The target is a dinitrogenase iron-molybdenum cofactor biosynthesis domain-containing protein from Propionibacteriaceae.

Target sequence: MDRRAGMGAMKLTVPIDEDGQVDSRFGRAARMAVGTVTDGGQLADWQVYDVGWDVLHDQSAHGQHHARVVRFLKDNEIDRVVFVQAGQSMLHTIDKMGLLLVQAPVMDAKDAILQAAALQEG

Starting minibinder sequence: NPSPFGVRFLAQIRYSGDYLTVRVYLYKGGREYYATMRSRDKDLRALRRLLEEAILELRERGHLSRAEVLYGFGPLVRFHDVEAEEEDDD

All structures and effects on binding described here are computed by a model, not measured.

Design 1 changes the starting binder's leucine 10 to arginine. Leu10 lies in the first strand, against the target's helical Gln115. With this replacement, predicted binding gets far worse, and the model cannot place the binder with confidence. A long, charged side chain probably fits poorly where leucine offered a compact nonpolar surface.

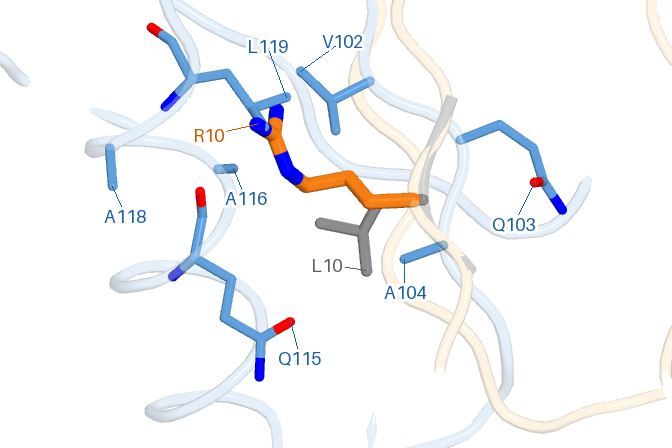
Leucine 10 to arginine, overlaid on the earlier pose near target Ala104, Gln115 and Leu119, with the old side chain gray, the new one orange and target residues blue. Throughout, dashed lines are the polar contacts of just the one model drawn; the description keeps to bonds found in a majority of the models.

Design 2 alters the binder by arginine 8 to glutamate, tyrosine 25 to phenylalanine and leucine 47 to phenylalanine. Arg8 rests on target Met107, Tyr25 meets target Leu119 and hydrogen bonds to the Gln120 backbone, and Leu47 grazes target Leu91. The predicted grip is greatly loosened, and no reliable pose emerges. The reversed charge, the missing hydroxyl or the added bulk could each be responsible.

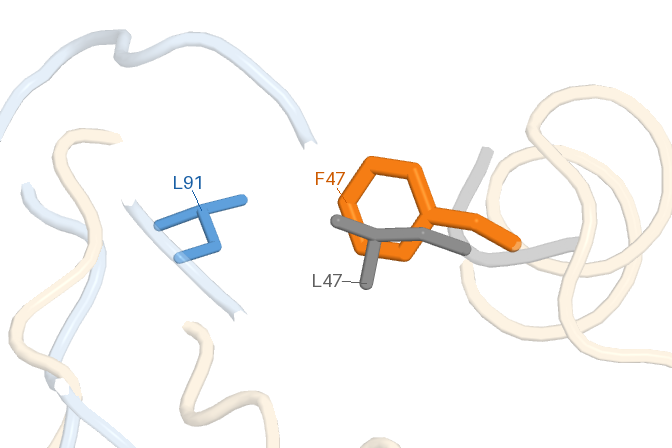
Leucine 47 to phenylalanine, overlaid on the earlier pose beside target Leu91.

Design 3 changes lysine 42 to glutamine, in a binder loop whose backbone hydrogen bonds to target His92. From what the model says, this likely enhances binding, and it becomes the running best. Gln42 lies against His92 in place of that bond. Binder Leu76 gains target Ala104, while binder Gln12 and Glu83 lose target Gly122 and Gly87, respectively. A neutral amide may sit more comfortably beside the histidine ring than a positive charge does.

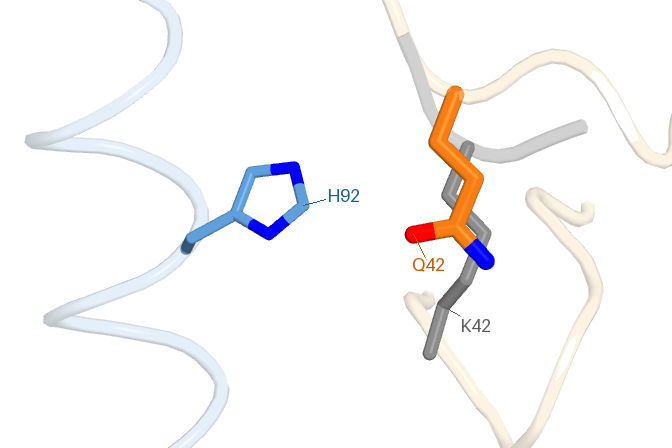
Lysine 42 to glutamine beside target His92.

Design 4 changes glutamine 12 to valine, where the binder's first strand leans on target Leu100. In the prediction, this variant looks like a better binder than the running best, and it is carried forward. Val12 still meets Leu100, so the gain may lie in the quality of that contact. Valine is a hydrophobic partner for leucine, and it favors the strand shape that lets binder Ala11 and Ile13 pair with the target's backbone.

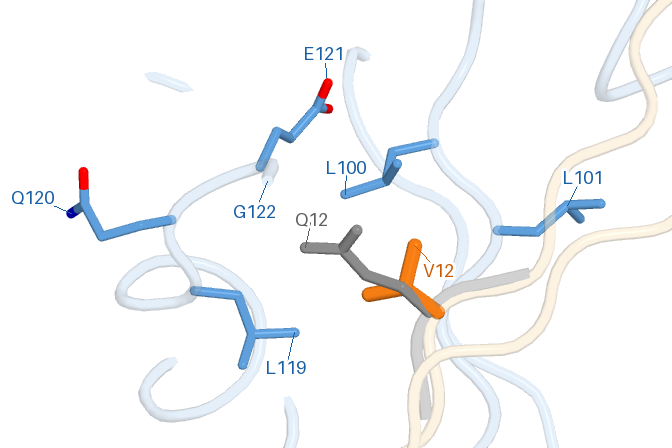
Glutamine 12 to valine near target Leu100, Leu101 and Leu119.

Design 5 combines isoleucine 13 to valine, tyrosine 15 to phenylalanine and histidine 80 to tryptophan. Ile13 contacts target Phe83 and Leu101, pairing backbones with the latter. Tyr15 lies against target Leu91, His92 and Asp95, with a backbone hydrogen bond to Asp95, and His80 hydrogen bonds to target Gln103. Owing to these replacements, the modelled complex weakens sharply and has no dependable arrangement. All three positions are in the interface, so the blame cannot be assigned to one.

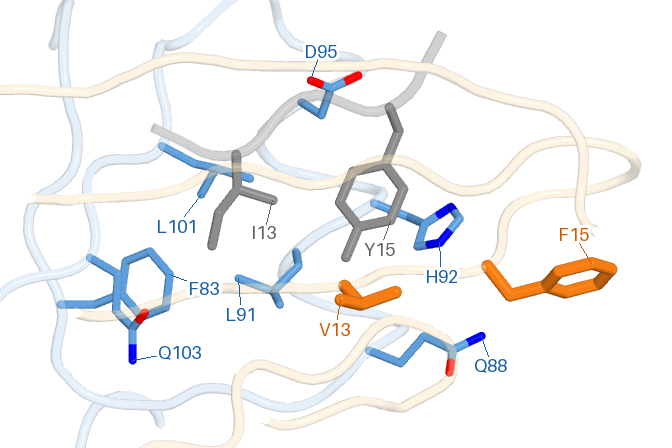
Tyrosine 15 to phenylalanine and isoleucine 13 to valine, overlaid on the earlier pose near target Phe83, Leu91, His92, Asp95 and Leu101.

Design 6 carries leucine 10 to tryptophan, glutamate 85 to aspartate and glutamate 86 to histidine. Leu10 now sits among target Ala104, Gln115 and Leu119, Glu85 has no lasting partner, and Glu86 skims target Arg28. This binder is predicted to underperform the running best by a wide margin. Trp10 reaches further, adding target Val102, Pro105, Met107, Ala112 and Ala116, while Asp85 and His86 hold no stable contacts. Despite gains by binder Val12 and Phe79, binder Arg8, Ile13 and Tyr15 lose their packing with target Gln115, Leu101 and Leu91, respectively. The large ring may wedge the strand out of place, though its effect is not isolated.

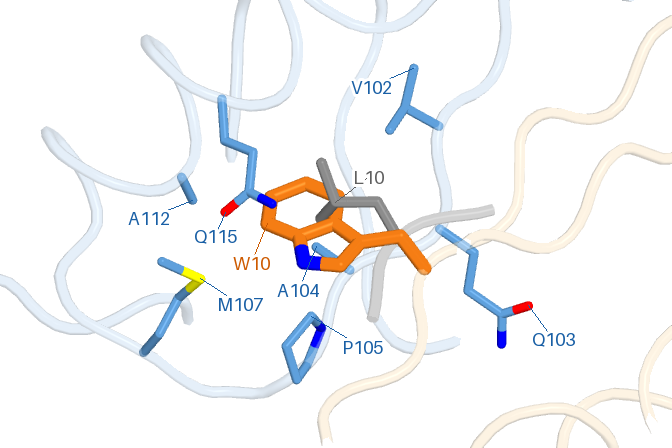
Leucine 10 to tryptophan among target Val102, Ala104, Pro105, Met107, Ala112 and Gln115.

Design 7 changes leucine 51 to proline in the binder's first helix, where the leucine only brushes target Gln103. When it comes to this replacement, predicted binding stays about where it was, and the running best stands. Pro51 has no persistent contact. Binder Leu47 picks up target Gln88, while binder Arg8 and Phe79 let go of target Gln115 and Gln85. Proline usually disturbs a helix, so the tolerance suggests that the modelled interface depends little on this spot.

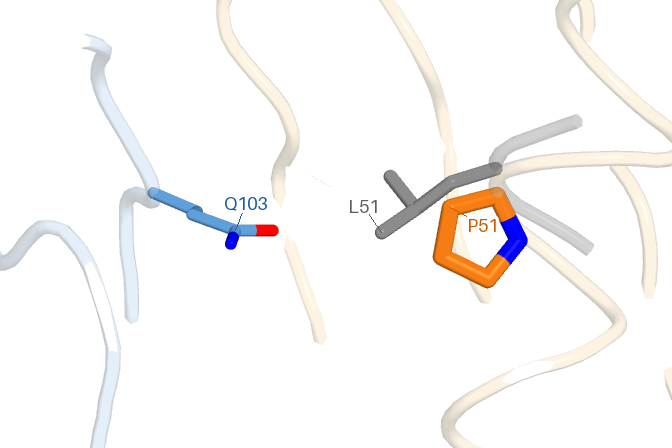
Leucine 51 to proline near target Gln103.

Design 8 alters the binder's first strand by arginine 14 to methionine. Arg14 forms a salt bridge with Glu121, near the target's C-terminus. The computed grip is much loosened. Met14 makes only glancing contact with target Asp95, Leu100 and Glu121, and binder Arg8 and Ile13 lose packing with target Gln115 and Leu101. Methionine is long and flexible but uncharged, which points to the salt bridge as the important loss.

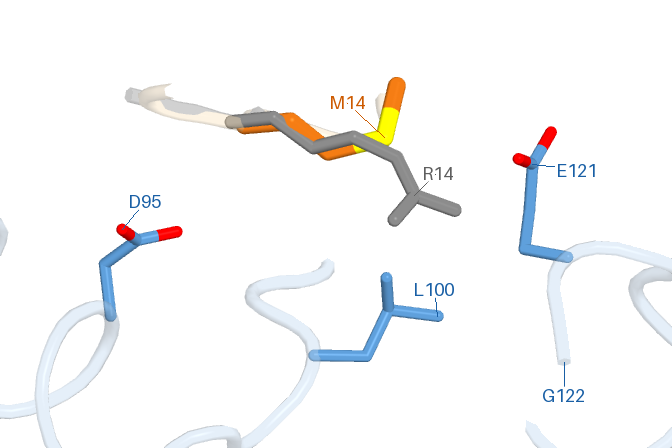
Arginine 14 to methionine near target Asp95, Leu100 and Glu121.

Design 9 changes leucine 10 to phenylalanine, at the binder position flanked by target Ala104, Gln115 and Leu119. According to the model, this likely diminishes binding. Phe10 keeps those neighbors and adds target Pro105, Met107 and Ala112. Binder Val12, Arg14 and Tyr27 also gain contacts, while binder Arg8 loses target Gln115. Touching more of the target does not ensure a better fit: taken with arginine and tryptophan, the result suggests a site that prefers a nonpolar side chain of leucine's size.

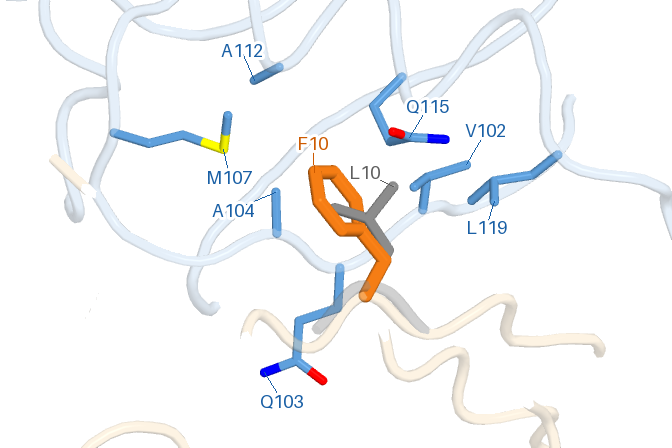
Leucine 10 to phenylalanine among target Ala104, Met107, Ala112, Gln115 and Leu119.

Design 10 changes histidine 80 to tyrosine in the binder's second helix. His80 rests against target Gln103 and hydrogen bonds to it. As modelled, this variant looks like a far worse binder than the running best, and its placement is uncertain. Tyrosine is longer and puts its polar group elsewhere, so it probably cannot reproduce histidine's fit. The still larger tryptophan at this position could have hurt design 5 in a similar way.

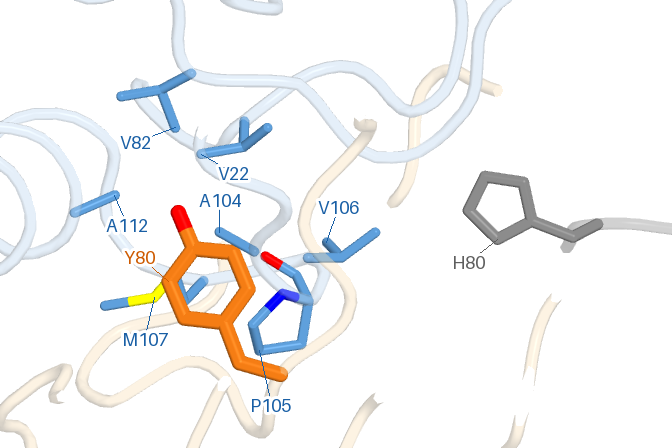
Histidine 80 to tyrosine, overlaid on the earlier pose with target Val82, Ala104, Pro105 and Met107 drawn.

Design 11 changes the binder's arginine 14 to glutamate, at the salt bridge with target Glu121. Owing to this replacement, the predicted complex weakens greatly. Glu14 lies against target Leu100, and the bridge is gone. Like charges may repel here, but since neutral methionine also does badly, losing the positive charge seems explanation enough.

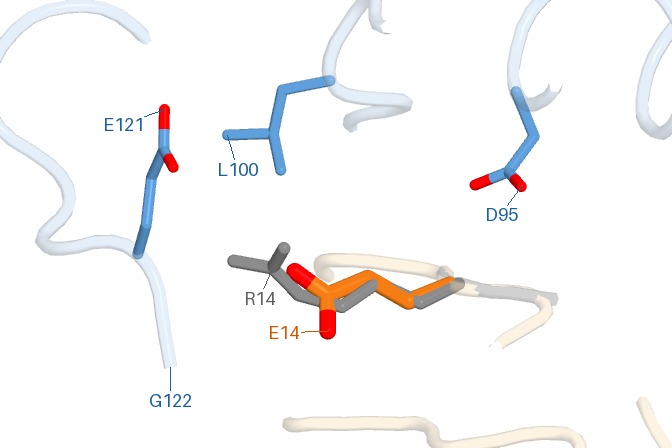
Arginine 14 to glutamate near target Asp95, Leu100 and Glu121.

Design 12 carries aspartate 89 to serine in the binder's tail, where the aspartate lightly touches target Ser89. It roughly matches the running best in predicted binding and is not kept. The new serine makes a backbone hydrogen bond to target His62. A bond from a probably mobile tail may be worth little.

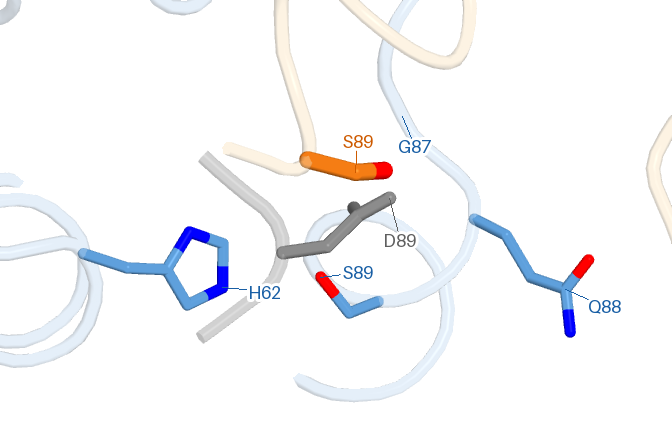
Aspartate 89 to serine near target His62, Gln88 and Ser89.

Design 13 changes the binder's alanine 11 to threonine. Ala11 pairs backbone to backbone with target Gln103. Here, computed binding stays much as it was, and alanine is retained. Thr11 preserves the pairing, as expected for a bond that does not use the side chain. Binder Pro75 shifts from target Pro105 to Gln103 and binder Arg78 gains target Val84, while binder Leu44 loses packing with target Gln88 and binder Leu76 loses a hydrogen bond to target Gln103. These shifts appear to balance.

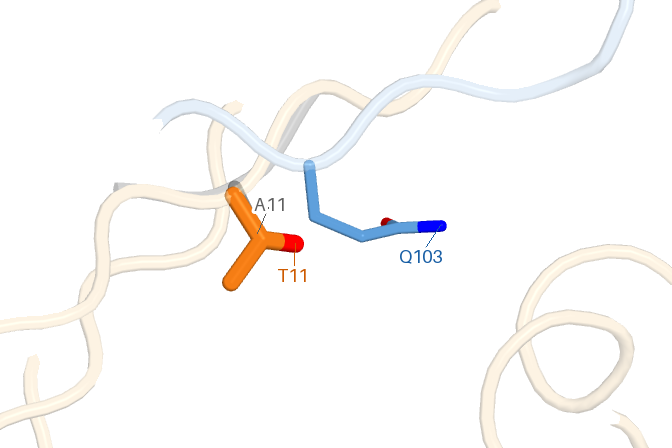
Alanine 11 to threonine beside target Gln103.

Design 14 alters the binder by leucine 51 to isoleucine, at the marginal contact with target Gln103. The predicted grip is kept about as it was, so the running best is unchanged. Ile51 is just as distant a neighbor, and binder Arg8 slips off target Gln115. As with proline, this position seems too peripheral to matter much.

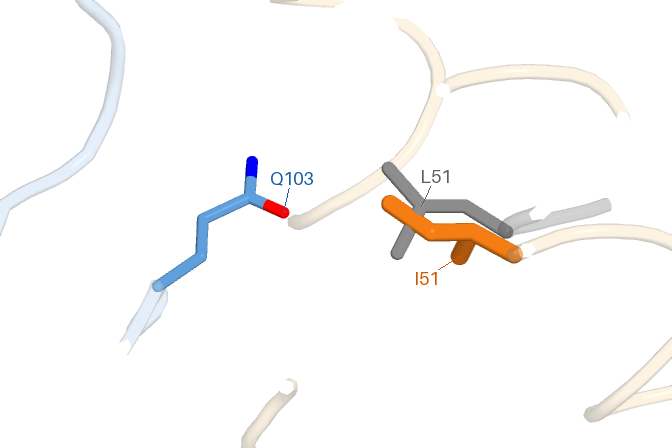
Leucine 51 to isoleucine near target Gln103.

Design 15 combines phenylalanine 79 to proline, glutamate 85 to threonine and aspartate 88 to serine. Binder Phe79 rests on the target's loop residues Val84 and Gln85, binder Glu85 has no regular partner, and binder Asp88 grazes target Ser89. From what the model says, the set likely enhances binding, and it becomes the running best. Pro79 keeps both loop contacts, Thr85 just reaches target Arg28, and Ser88 makes no lasting contact. The contacts do not explain the gain. A smaller, rigid ring or the removal of two negative charges might help.

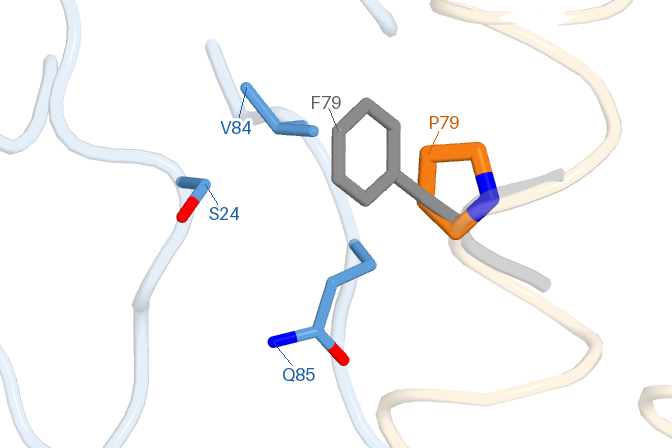
Phenylalanine 79 to proline near target Ser24, Val84 and Gln85.

Design 16 combines arginine 8 to leucine, proline 75 to valine and glutamate 83 to leucine. Binder Arg8 lies on target Met107, Pro75 meets target Pro105, and Glu83 has no stable contact. This variant is predicted to be a better binder than the running best, and all three replacements are carried forward. Leu8 spans target Pro105, Met107 and Gln115, Val75 stays on Pro105, and Leu83 remains unengaged, while binder Ile13 loses target Phe83. Leucine plausibly suits the nonpolar proline and methionine patch better than arginine does, but the credit belongs to the set.

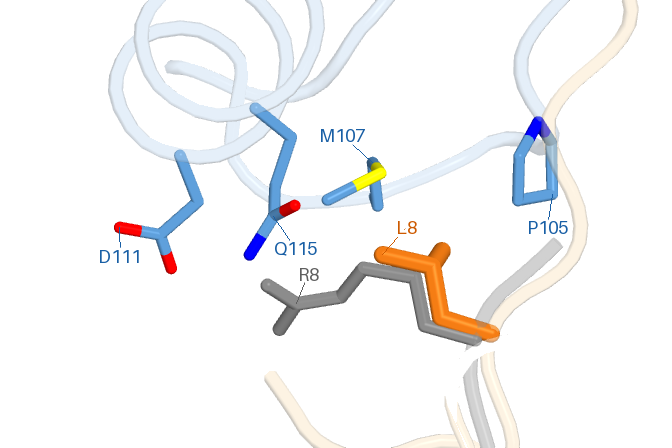
Arginine 8 to leucine near target Pro105, Met107, Asp111 and Gln115.

Design 17 combines leucine 8 to methionine, tyrosine 27 to phenylalanine and aspartate 43 to serine. Binder Leu8 covers target Pro105, Met107 and Gln115, Tyr27 skims target Gln115 and Leu119, and Asp43 brushes target Gln88. With these replacements, the modelled complex holds about as before, and none is kept. Met8 gives up Pro105, Phe27 settles more closely on Gln115 and Leu119, and Ser43 stays marginal. Binder Leu10 and Asp90 gain target Val102 and His57, respectively, while binder Gln42 loses a backbone hydrogen bond to target His92, which it had regained. Gains and losses may cancel.

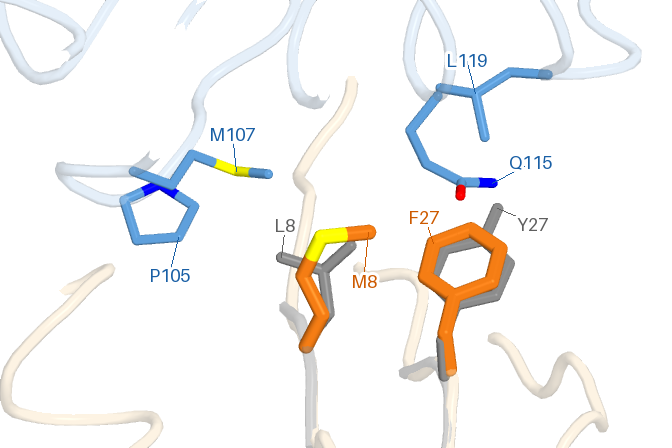
Leucine 8 to methionine and tyrosine 27 to phenylalanine near target Pro105, Met107, Gln115 and Leu119.

The overall best is design 16, which has a confidently modelled interface and is predicted to bind far better than the start. It carries the replacements from designs 3, 4, 15 and 16.

Final sequence: NPSPFGVLFLAVIRYSGDYLTVRVYLYKGGREYYATMRSRDQDLRALRRLLEEAILELRERGHLSRAEVLYGFGVLVRPHDVLATEESDD

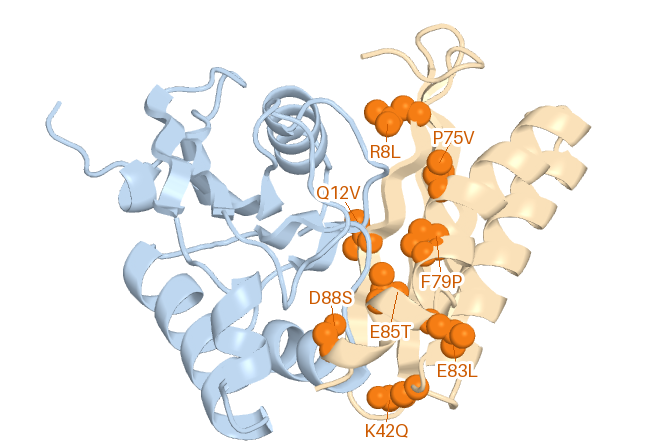
The whole final complex, with the target pale blue, the binder pale orange and side chains that differ from the start as orange spheres.

The predictions favor a binder whose first strand pairs, through Ala11 and Ile13, with the backbone of target Gln103 and Leu101. Along that strand they favor moderately sized nonpolar side chains: Leu10 among target Ala104, Gln115 and Leu119, Val12 on target Leu100, and probably Leu8 or a similar residue by target Met107. Binder position 14 appears to need a positive charge for target Glu121, which binder Arg23 and Tyr25 also engage in the final model.

Around this strand, the favored design keeps Tyr15 against the target helix bearing Leu91, His92 and Asp95, places neutral Gln42 at target His92 and Leu44 at target Gln88, and holds His80 against target Gln103. Its Val75 and Pro79 meet target Pro105 and Val84, though neither was tested alone. Binder positions 51 and 89 tolerate the replacements tried, with no clear benefit. The predictions argue against arginine or an aromatic ring at binder position 10, loss of the positive charge at 14, and a larger ring at 80.